# A Nanobody Against the Helix and Strand of UPF0473 Protein SP70585_0254

A lone tryptophan marks the C-terminal helical region of UPF0473 protein SP70585_0254 from Streptococcus pneumoniae. Around it, and along a neighboring strand, hydrophobic side chains alternate with many acidic ones.

Target sequence: MSHDHNHDHEERELITLVDEQGNETLFEILLTIDGKEEFGKNYVLLVPVNAEEDEDGQVEIQAYSFIENEDGTEGELQPIPEDSEDEWNMIEEVFNSFMEE

Starting nanobody (VHH): QVQLQESGGGLVQAGGSLRLSCAASGYTGGINRMGWYRQAPGKEREFVAAIKLDGITKYADSVKGRFTISRDNAKNTVYLQMNSLKPEDTAVYYCAATQYLSSIFDFYWGQGTQVTVSS

In silico complex, binder last:
Amino acid sequence: MSHDHNHDHEERELITLVDEQGNETLFEILLTIDGKEEFGKNYVLLVPVNAEEDEDGQVEIQAYSFIENEDGTEGELQPIPEDSEDEWNMIEEVFNSFMEE
Amino acid sequence: QVQLQESGGGLVQAGGSLRLSCAASGYTGGINRMGWYRQAPGKEREFVAAIKLDGITKYADSVKGRFTISRDNAKNTVYLQMNSLKPEDTAVYYCAATQYLSSIFDFYWGQGTQVTVSS
Repeated sequence: MSHDHNHDHEERELITLVDEQGNETLFEILLTIDGKEEFGKNYVLLVPVNAEEDEDGQVEIQAYSFIENEDGTEGELQPIPEDSEDEWNMIEEVFNSFMEE
Repeated sequence: QVQLQESGGGLVQAGGSLRLSCAASGYTGGINRMGWYRQAPGKEREFVAAIKLDGITKYADSVKGRFTISRDNAKNTVYLQMNSLKPEDTAVYYCAATQYLSSIFDFYWGQGTQVTVSS
């Protein structure tokens, strides 16, 4: 039985984040950004699984930074400060370019 | 939470002009980026133009030189002046806004305003 290959060929990676109260939320990794030369770290954009994007046209995306571990695995995700204007400008620009394609 | 209200769409002959407006309400603080996307029948929504709080603009190649985006930061209102309109500019035009707070990166869309360019 053949399945829809277009549905499967762009695998979606999932990650669970736990907030300060212990609540778990499942996210899909939308894209990653190599910021090592400019900022010394990498970034990941996350979309909540089952986010209802069309209720009023709203899409909620979370962005975090990380540094690769010595073994090549991803390090712990760190929040990006709201006042880190240069980081947020770069992230927004990369994301909007992604949406333009 | 955030509401976007578009206006200014309509029917115009090729070569004509229209000016779209979009007012944002329900914000606390500033809106980082405001802009316009459009969707023609049977096509995916595409980027048209955007303007940041600091005035930096970006345009899709298909509209450069014909469309001009501007904003009034005090009113959180964005405008799109569309000149030299072509039939391929026919679409529903959506206002869009971006706000980022505490690791959250929200996009907001308006309900859209129809622009129809006749030959």

Nothing here was measured: every structure and outcome is a prediction. Residues are numbered sequentially along each chain, without an antibody numbering scheme. In each step, replacements were made in the current lead, the best binder so far, and the variant was compared with it. The starting design had no reliably predicted position on the target.

## CDR1 and CDR3 at an acidic surface

Step 1 changed Arg33 to Thr in CDR1, and the variant ranked lower. Neither version could be placed reliably, so no contact explained the difference. Arg33 stayed.

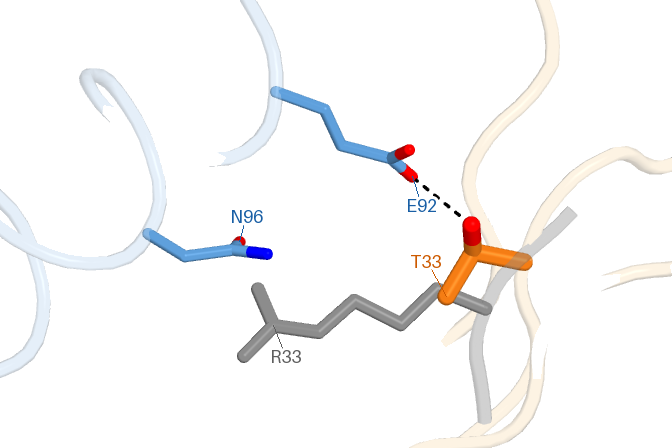
Arg33 to Thr near target Glu92 and Asn96, with the old side chain gray, the new one orange and target residues blue. These views use one predicted model apiece and draw its polar contacts as dashes; the discussion ignores those that don't recur across predictions.

Step 2 combined Thr98 to Tyr with Asp106 to Lys, both in CDR3, and was computed to be unfavorable. The pair added bulk and reversed a charge, but the complex remained uncertain and neither replacement could be blamed individually. Both were dropped.

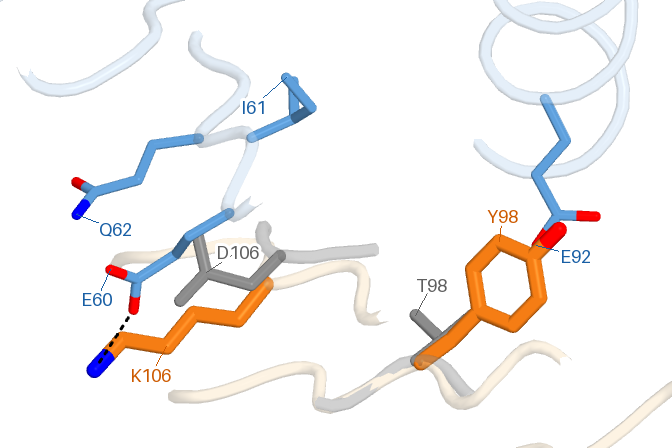
Thr98 to Tyr and Asp106 to Lys with target Glu60, Ile61, Gln62 and Glu92, the old binder overlaid on the new pose.

In step 3, Asp106 to Thr ranked slightly higher and became the current lead. A credible complex now emerged, with Thr106 lightly brushing target Val59, Glu60 and Ile61. Since it made little contact, the benefit may have come from removing a negative charge beside Glu60.

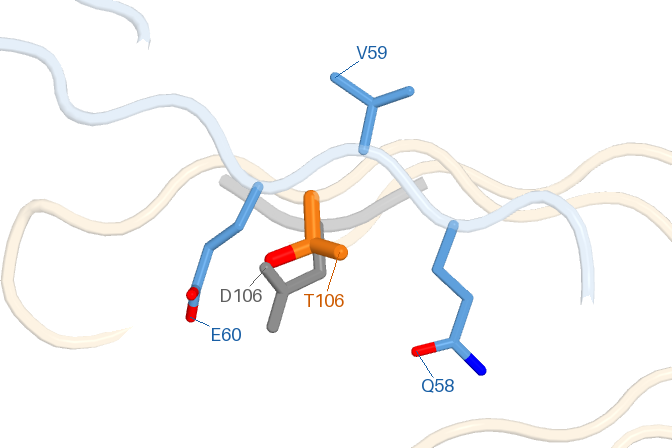
Asp106 to Thr beside target Gln58, Val59 and Glu60.

## The CDR3 tip near target Glu82 and Trp88

Ser103 to Val, in step 4, reduced predicted binding. Serine had lain at the edge of contact with target Ile61, Gln62, Ala63, Pro79, Ile80 and Trp88, whereas the valine variant had no dependable placement. A branched side chain may have crowded this space or strained the loop. Serine was retained.

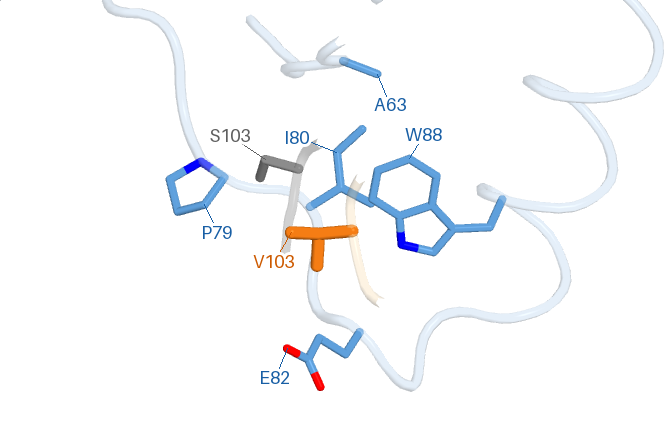
Ser103 to Val among target Ala63, Pro79, Ile80, Glu82 and Trp88.

Step 5 changed Leu101 to Tyr, which improved predicted binding and was carried forward. Leucine had only grazed target Glu82, and tyrosine made no persistent target contact. Elsewhere, binder Thr98 gained packing against target Phe95. An indirect effect on the loop was plausible, although the contacts at position 101 did not explain the gain.

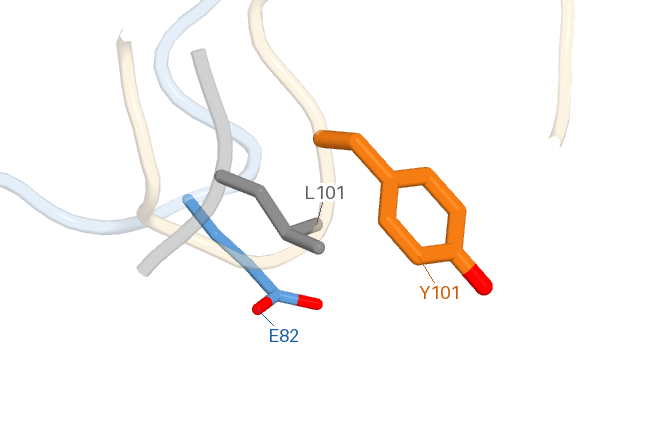
Leu101 to Tyr near target Glu82.

Step 6 paired Ala50 to Lys in CDR2 with Tyr100 to Trp in CDR3; the variant ranked lower and was set aside. Ala50 had scarcely reached target Glu100, while binder Tyr100 had hydrogen-bonded to the backbone of target Glu82 and to Trp88, against which it also rested. With both side chains enlarged, the binder's position became uncertain. Either could have been responsible.

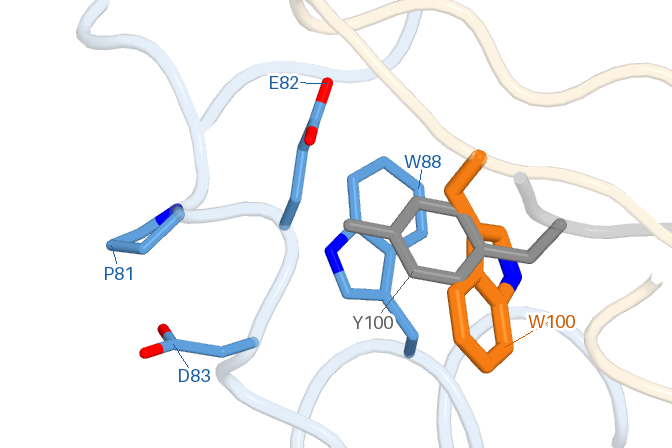
Tyr100 to Trp with target Pro81, Glu82, Asp83 and Trp88.

With Tyr100 to Phe in step 7, predicted binding was essentially unchanged. Removing the hydroxyl eliminated both hydrogen bonds but preserved packing against target Trp88. Other contacts shifted too, including a new hydrogen bond from binder Tyr37 to the backbone of target Met99. The hydroxyl appeared dispensable, though the current lead kept tyrosine.

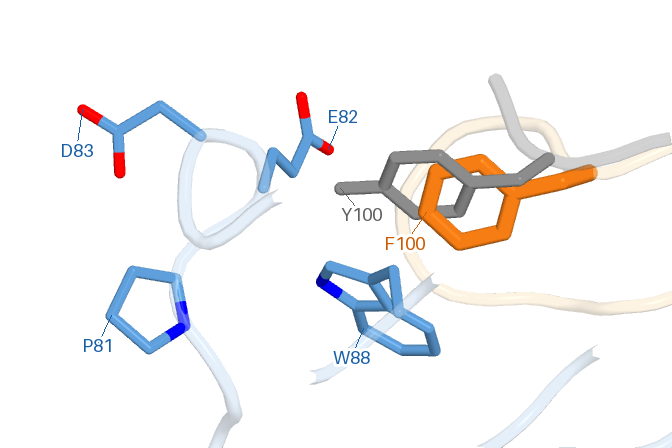
Tyr100 to Phe with target Pro81, Glu82, Asp83 and Trp88.

## Between the target strand and helix

Step 8, Ile104 to Asn, made the design less likely to bind, by the model. Isoleucine had lain against target Glu60, and the asparagine variant gave no trustworthy complex. Isoleucine can cover the nonpolar stem of a glutamate and favors an extended backbone, so either property may have mattered. It stayed in place.

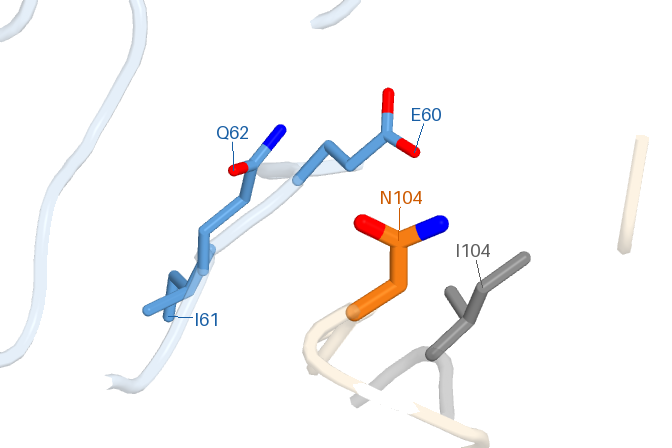
Ile104 to Asn beside target Glu60, Ile61 and Gln62.

Step 9 combined Arg33 to Thr with Phe105 to Leu, and the variant ranked far higher, becoming the current lead. Arg33 had touched target Asn96 and formed a salt bridge with target Glu100. Thr33 gave up that bridge but kept the Asn96 packing and added a hydrogen bond to it. Binder Thr98 also moved its hydrogen bond from target Glu92 to Asn96.

Leu105 preserved the phenylalanine's backbone hydrogen bond with target Ile61 and its packing against Ile61, Glu92 and Phe95. The smaller side chains may have let the binder settle better against the helix. Neither could take sole credit: Leu105 was never tried alone, and Thr33 alone had been unfavorable in the starting design.

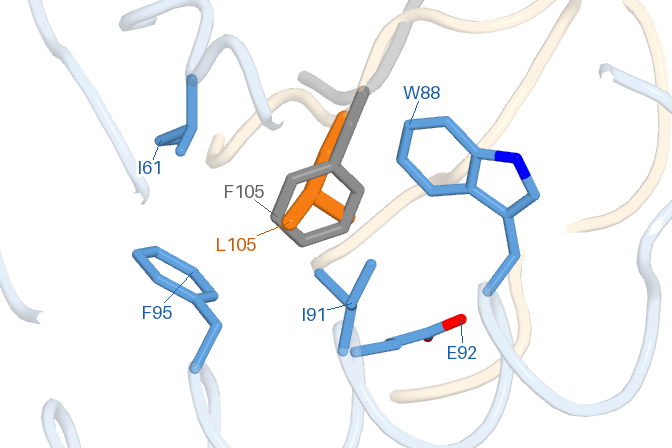
Phe105 to Leu among target Ile61, Trp88, Ile91, Glu92 and Phe95.

In step 10, Tyr100 to Leu together with Phe107 to Leu left predicted binding about the same. Leu100 still lay against target Trp88, without tyrosine's hydrogen bonds. Phe107 had covered target Val59, Phe95 and Met99; Leu107 kept only the Phe95 packing and the backbone hydrogen bond with Val59. The pair was not adopted.

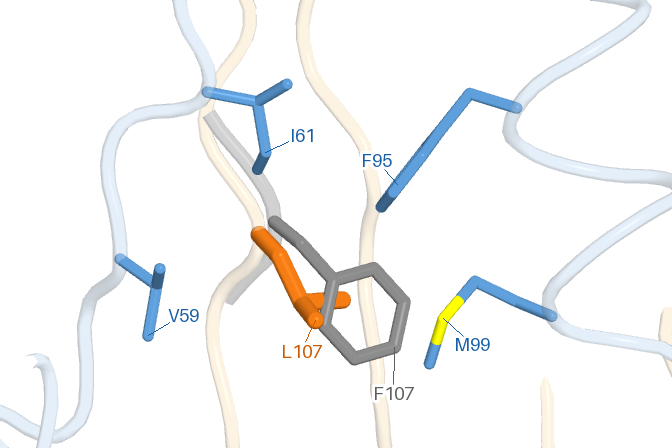
Phe107 to Leu in the paired variant, with target Val59, Ile61, Phe95 and Met99.

Step 11 made Phe107 to Leu alone, and this design was predicted to bind far more weakly. Packing against target Val59 and Met99 again disappeared, and binder Tyr100 lost its hydrogen bond to target Trp88. Leucine probably spanned the hydrophobic patch less well than a ring. Leu100 had apparently offset that cost in step 10, for reasons the contacts did not reveal. Phe107 remained.

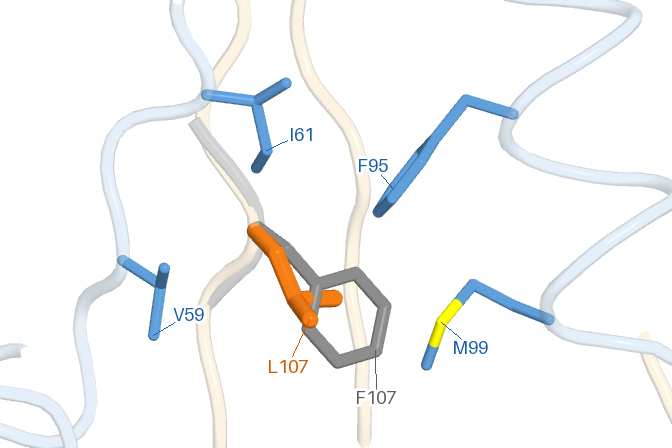
Phe107 to Leu alone, with target Val59, Ile61, Phe95 and Met99.

## Around target Glu92, Phe95 and Gln58

Asn32 to Ala in CDR1, step 12, was computed to be unfavorable and was dropped. Asparagine had both packed against and hydrogen-bonded to target Glu92, which alanine hardly reached. Binder Thr33 picked up a hydrogen bond to that glutamate, but this apparently did not make up for the missing amide.

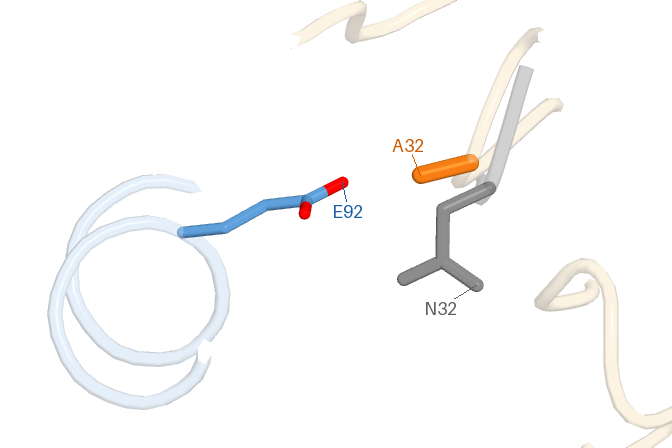
Asn32 to Ala facing target Glu92.

Step 13 changed Phe107 to Tyr, with no appreciable change in rank. Tyrosine preserved the backbone bond and the packing against target Val59, Phe95 and Met99, supporting the idea that a ring suited this patch. It also touched and hydrogen-bonded to target His3, without net benefit, so phenylalanine was kept.

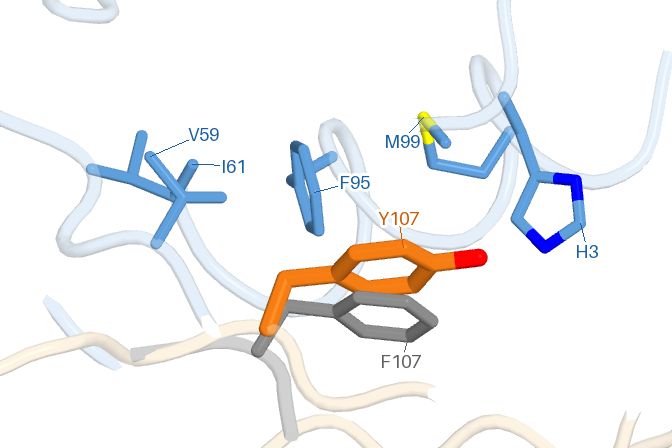
Phe107 to Tyr with target His3, Val59, Ile61, Phe95 and Met99.

In step 14, Leu105 to Lys sharply reduced predicted binding. Leucine had bridged target Ile61 on the strand and Glu92 and Phe95 on the helix; with lysine, the binder could no longer be positioned with confidence. Burying a charge in this largely nonpolar space probably cost more than the nearby glutamate could repay. Leu105 stayed.

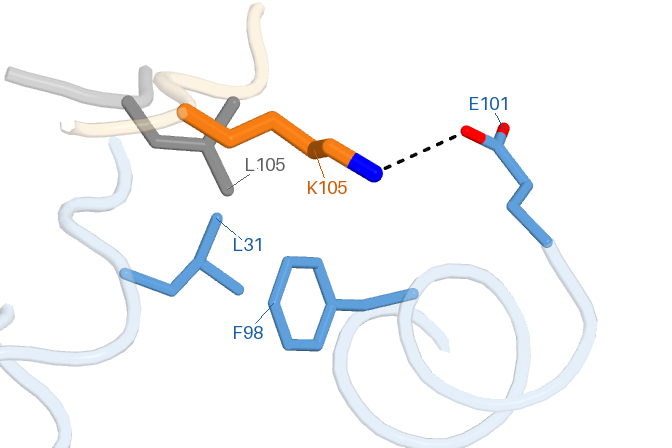
Leu105 to Lys with target Leu31, Phe98 and Glu101, the old binder overlaid on the new pose.

Thr98 to Asp ranked lower in step 15 and was not kept. Threonine had fitted against target Glu92, Phe95 and Asn96. Aspartate preserved the hydrogen bond to Asn96 but packed only against Glu92, bringing two negative charges together. Repulsion and lost packing were likely causes, and binder Asn32 also lost its bond to that glutamate.

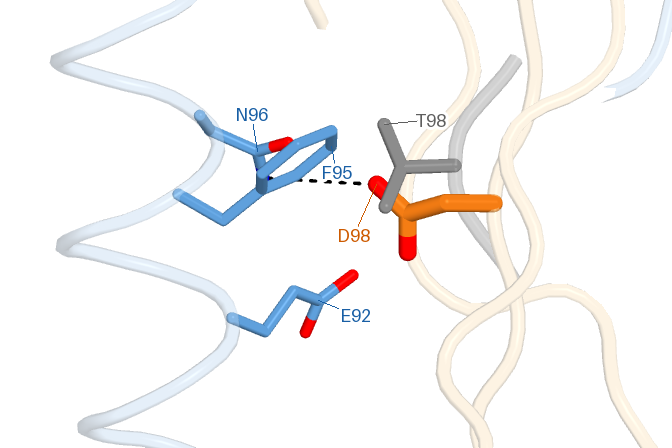
Thr98 to Asp with target Glu92, Phe95 and Asn96.

Step 16, Tyr108 to Phe in CDR3, left predicted binding effectively unchanged. Both rings rested against target Gln58, suggesting that the hydroxyl contributed little. The current lead retained tyrosine.

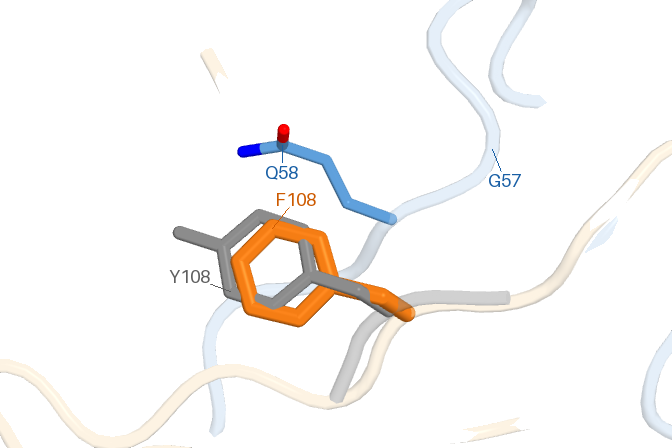
Tyr108 to Phe beside target Gly57 and Gln58.

After Asn32 to His in step 17, the design was less likely to bind, by the model. Histidine reproduced asparagine's contacts with target Glu92, but binder Tyr100 lost both hydrogen bonds and binder Lys58 lost packing against target Glu100. The larger side chain may have shifted the binder's seating. Asn32 was kept.

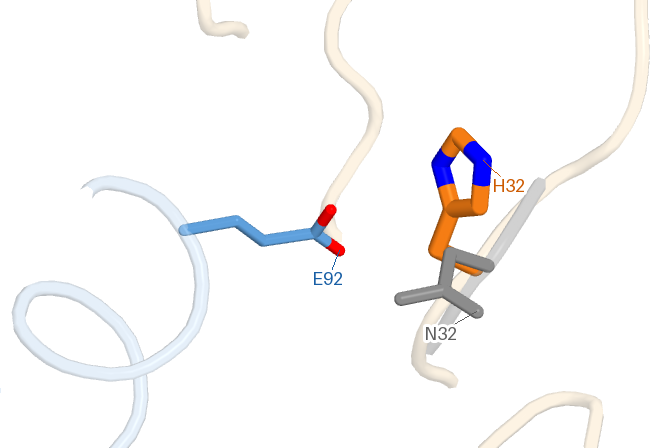
Asn32 to His facing target Glu92.

## The CDR3 turn beside target Trp88

Step 18 changed Ser103 to Gly, and the variant was predicted to bind more tightly, becoming the current lead. Both residues only skimmed target Glu82 and Trp88, so contacts offered no explanation. Glycine may have eased a tight turn or relieved crowding, either of which would also fit the loss with valine in step 4.

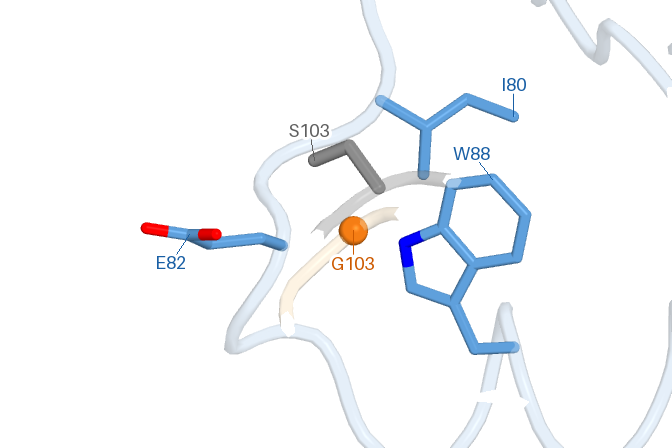
Ser103 to Gly near target Ile80, Glu82 and Trp88.

Step 19 joined Tyr100 to Arg with Ile104 to Tyr and ranked about level with the current lead. Arg100 still lay against target Trp88, formed salt bridges with Glu85 and Glu92, and hydrogen-bonded to Asn89 and the Trp88 backbone. Tyr104 extended its position's packing from target Glu60 to Gln62 as well. The added polar contacts may merely have repaid the cost of displacing water. Neither replacement was adopted.

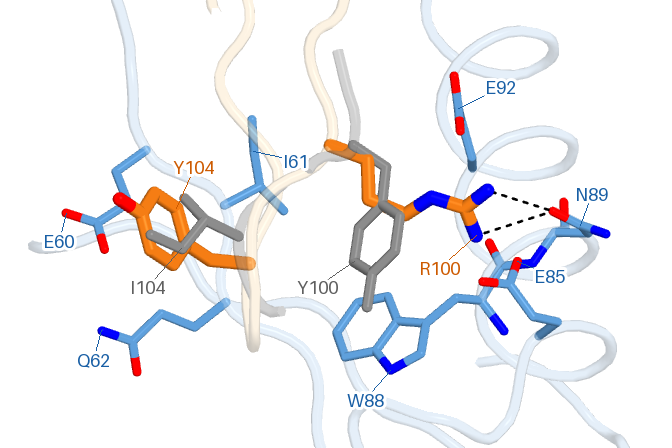
Tyr100 to Arg and Ile104 to Tyr with target Glu60, Gln62, Glu85, Trp88, Asn89 and Glu92.

## The whole interface

The best design came from step 18 and ranked far higher than the start. It carried Arg33 to Thr, Leu101 to Tyr, Ser103 to Gly, Phe105 to Leu and Asp106 to Thr, and its interface was predicted with confidence.

Final sequence: QVQLQESGGGLVQAGGSLRLSCAASGYTGGINTMGWYRQAPGKEREFVAAIKLDGITKYADSVKGRFTISRDNAKNTVYLQMNSLKPEDTAVYYCAATQYYSGILTFYWGQGTQVTVSS

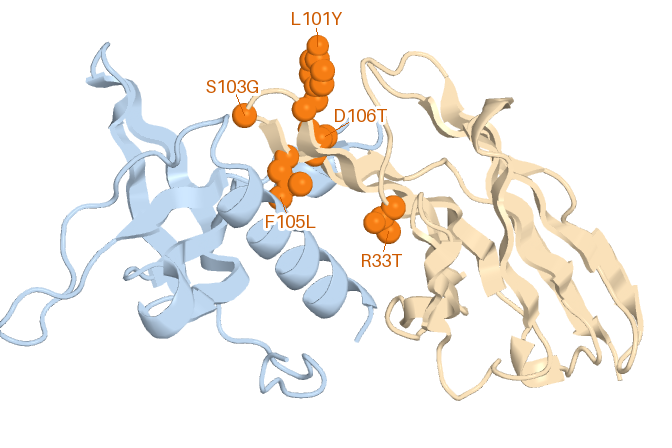
The final complex, with the target pale blue, the binder pale orange and side chains that differ from the start as orange spheres.

The predictions favored a binder that paired with the target strand while covering the helix. Binder Leu105, Phe107 and Trp109 made backbone hydrogen bonds with target Ile61, Val59 and Gly57, respectively. Position 105 called for a nonpolar side chain and position 107 for Phe or Tyr. Binder position 100 was more tolerant, and every tolerated residue there packed against target Trp88. In the rest of CDR3, the predictions preferred Tyr101, Gly103, a large hydrophobic residue at 104 and neutral Thr106.

Along the helix, the favored design used compact polar residues: binder Asn32 against target Glu92, and binder Thr33 and Thr98 against target Asn96. Binder Lys52 and Lys58 added salt bridges to target Glu93 and Glu100, although neither lysine was varied. The binder replacements computed to be worth avoiding were Lys at 105, Leu alone at 107, Asp at 98, Val at 103, Asn at 104, and Ala or His at 32.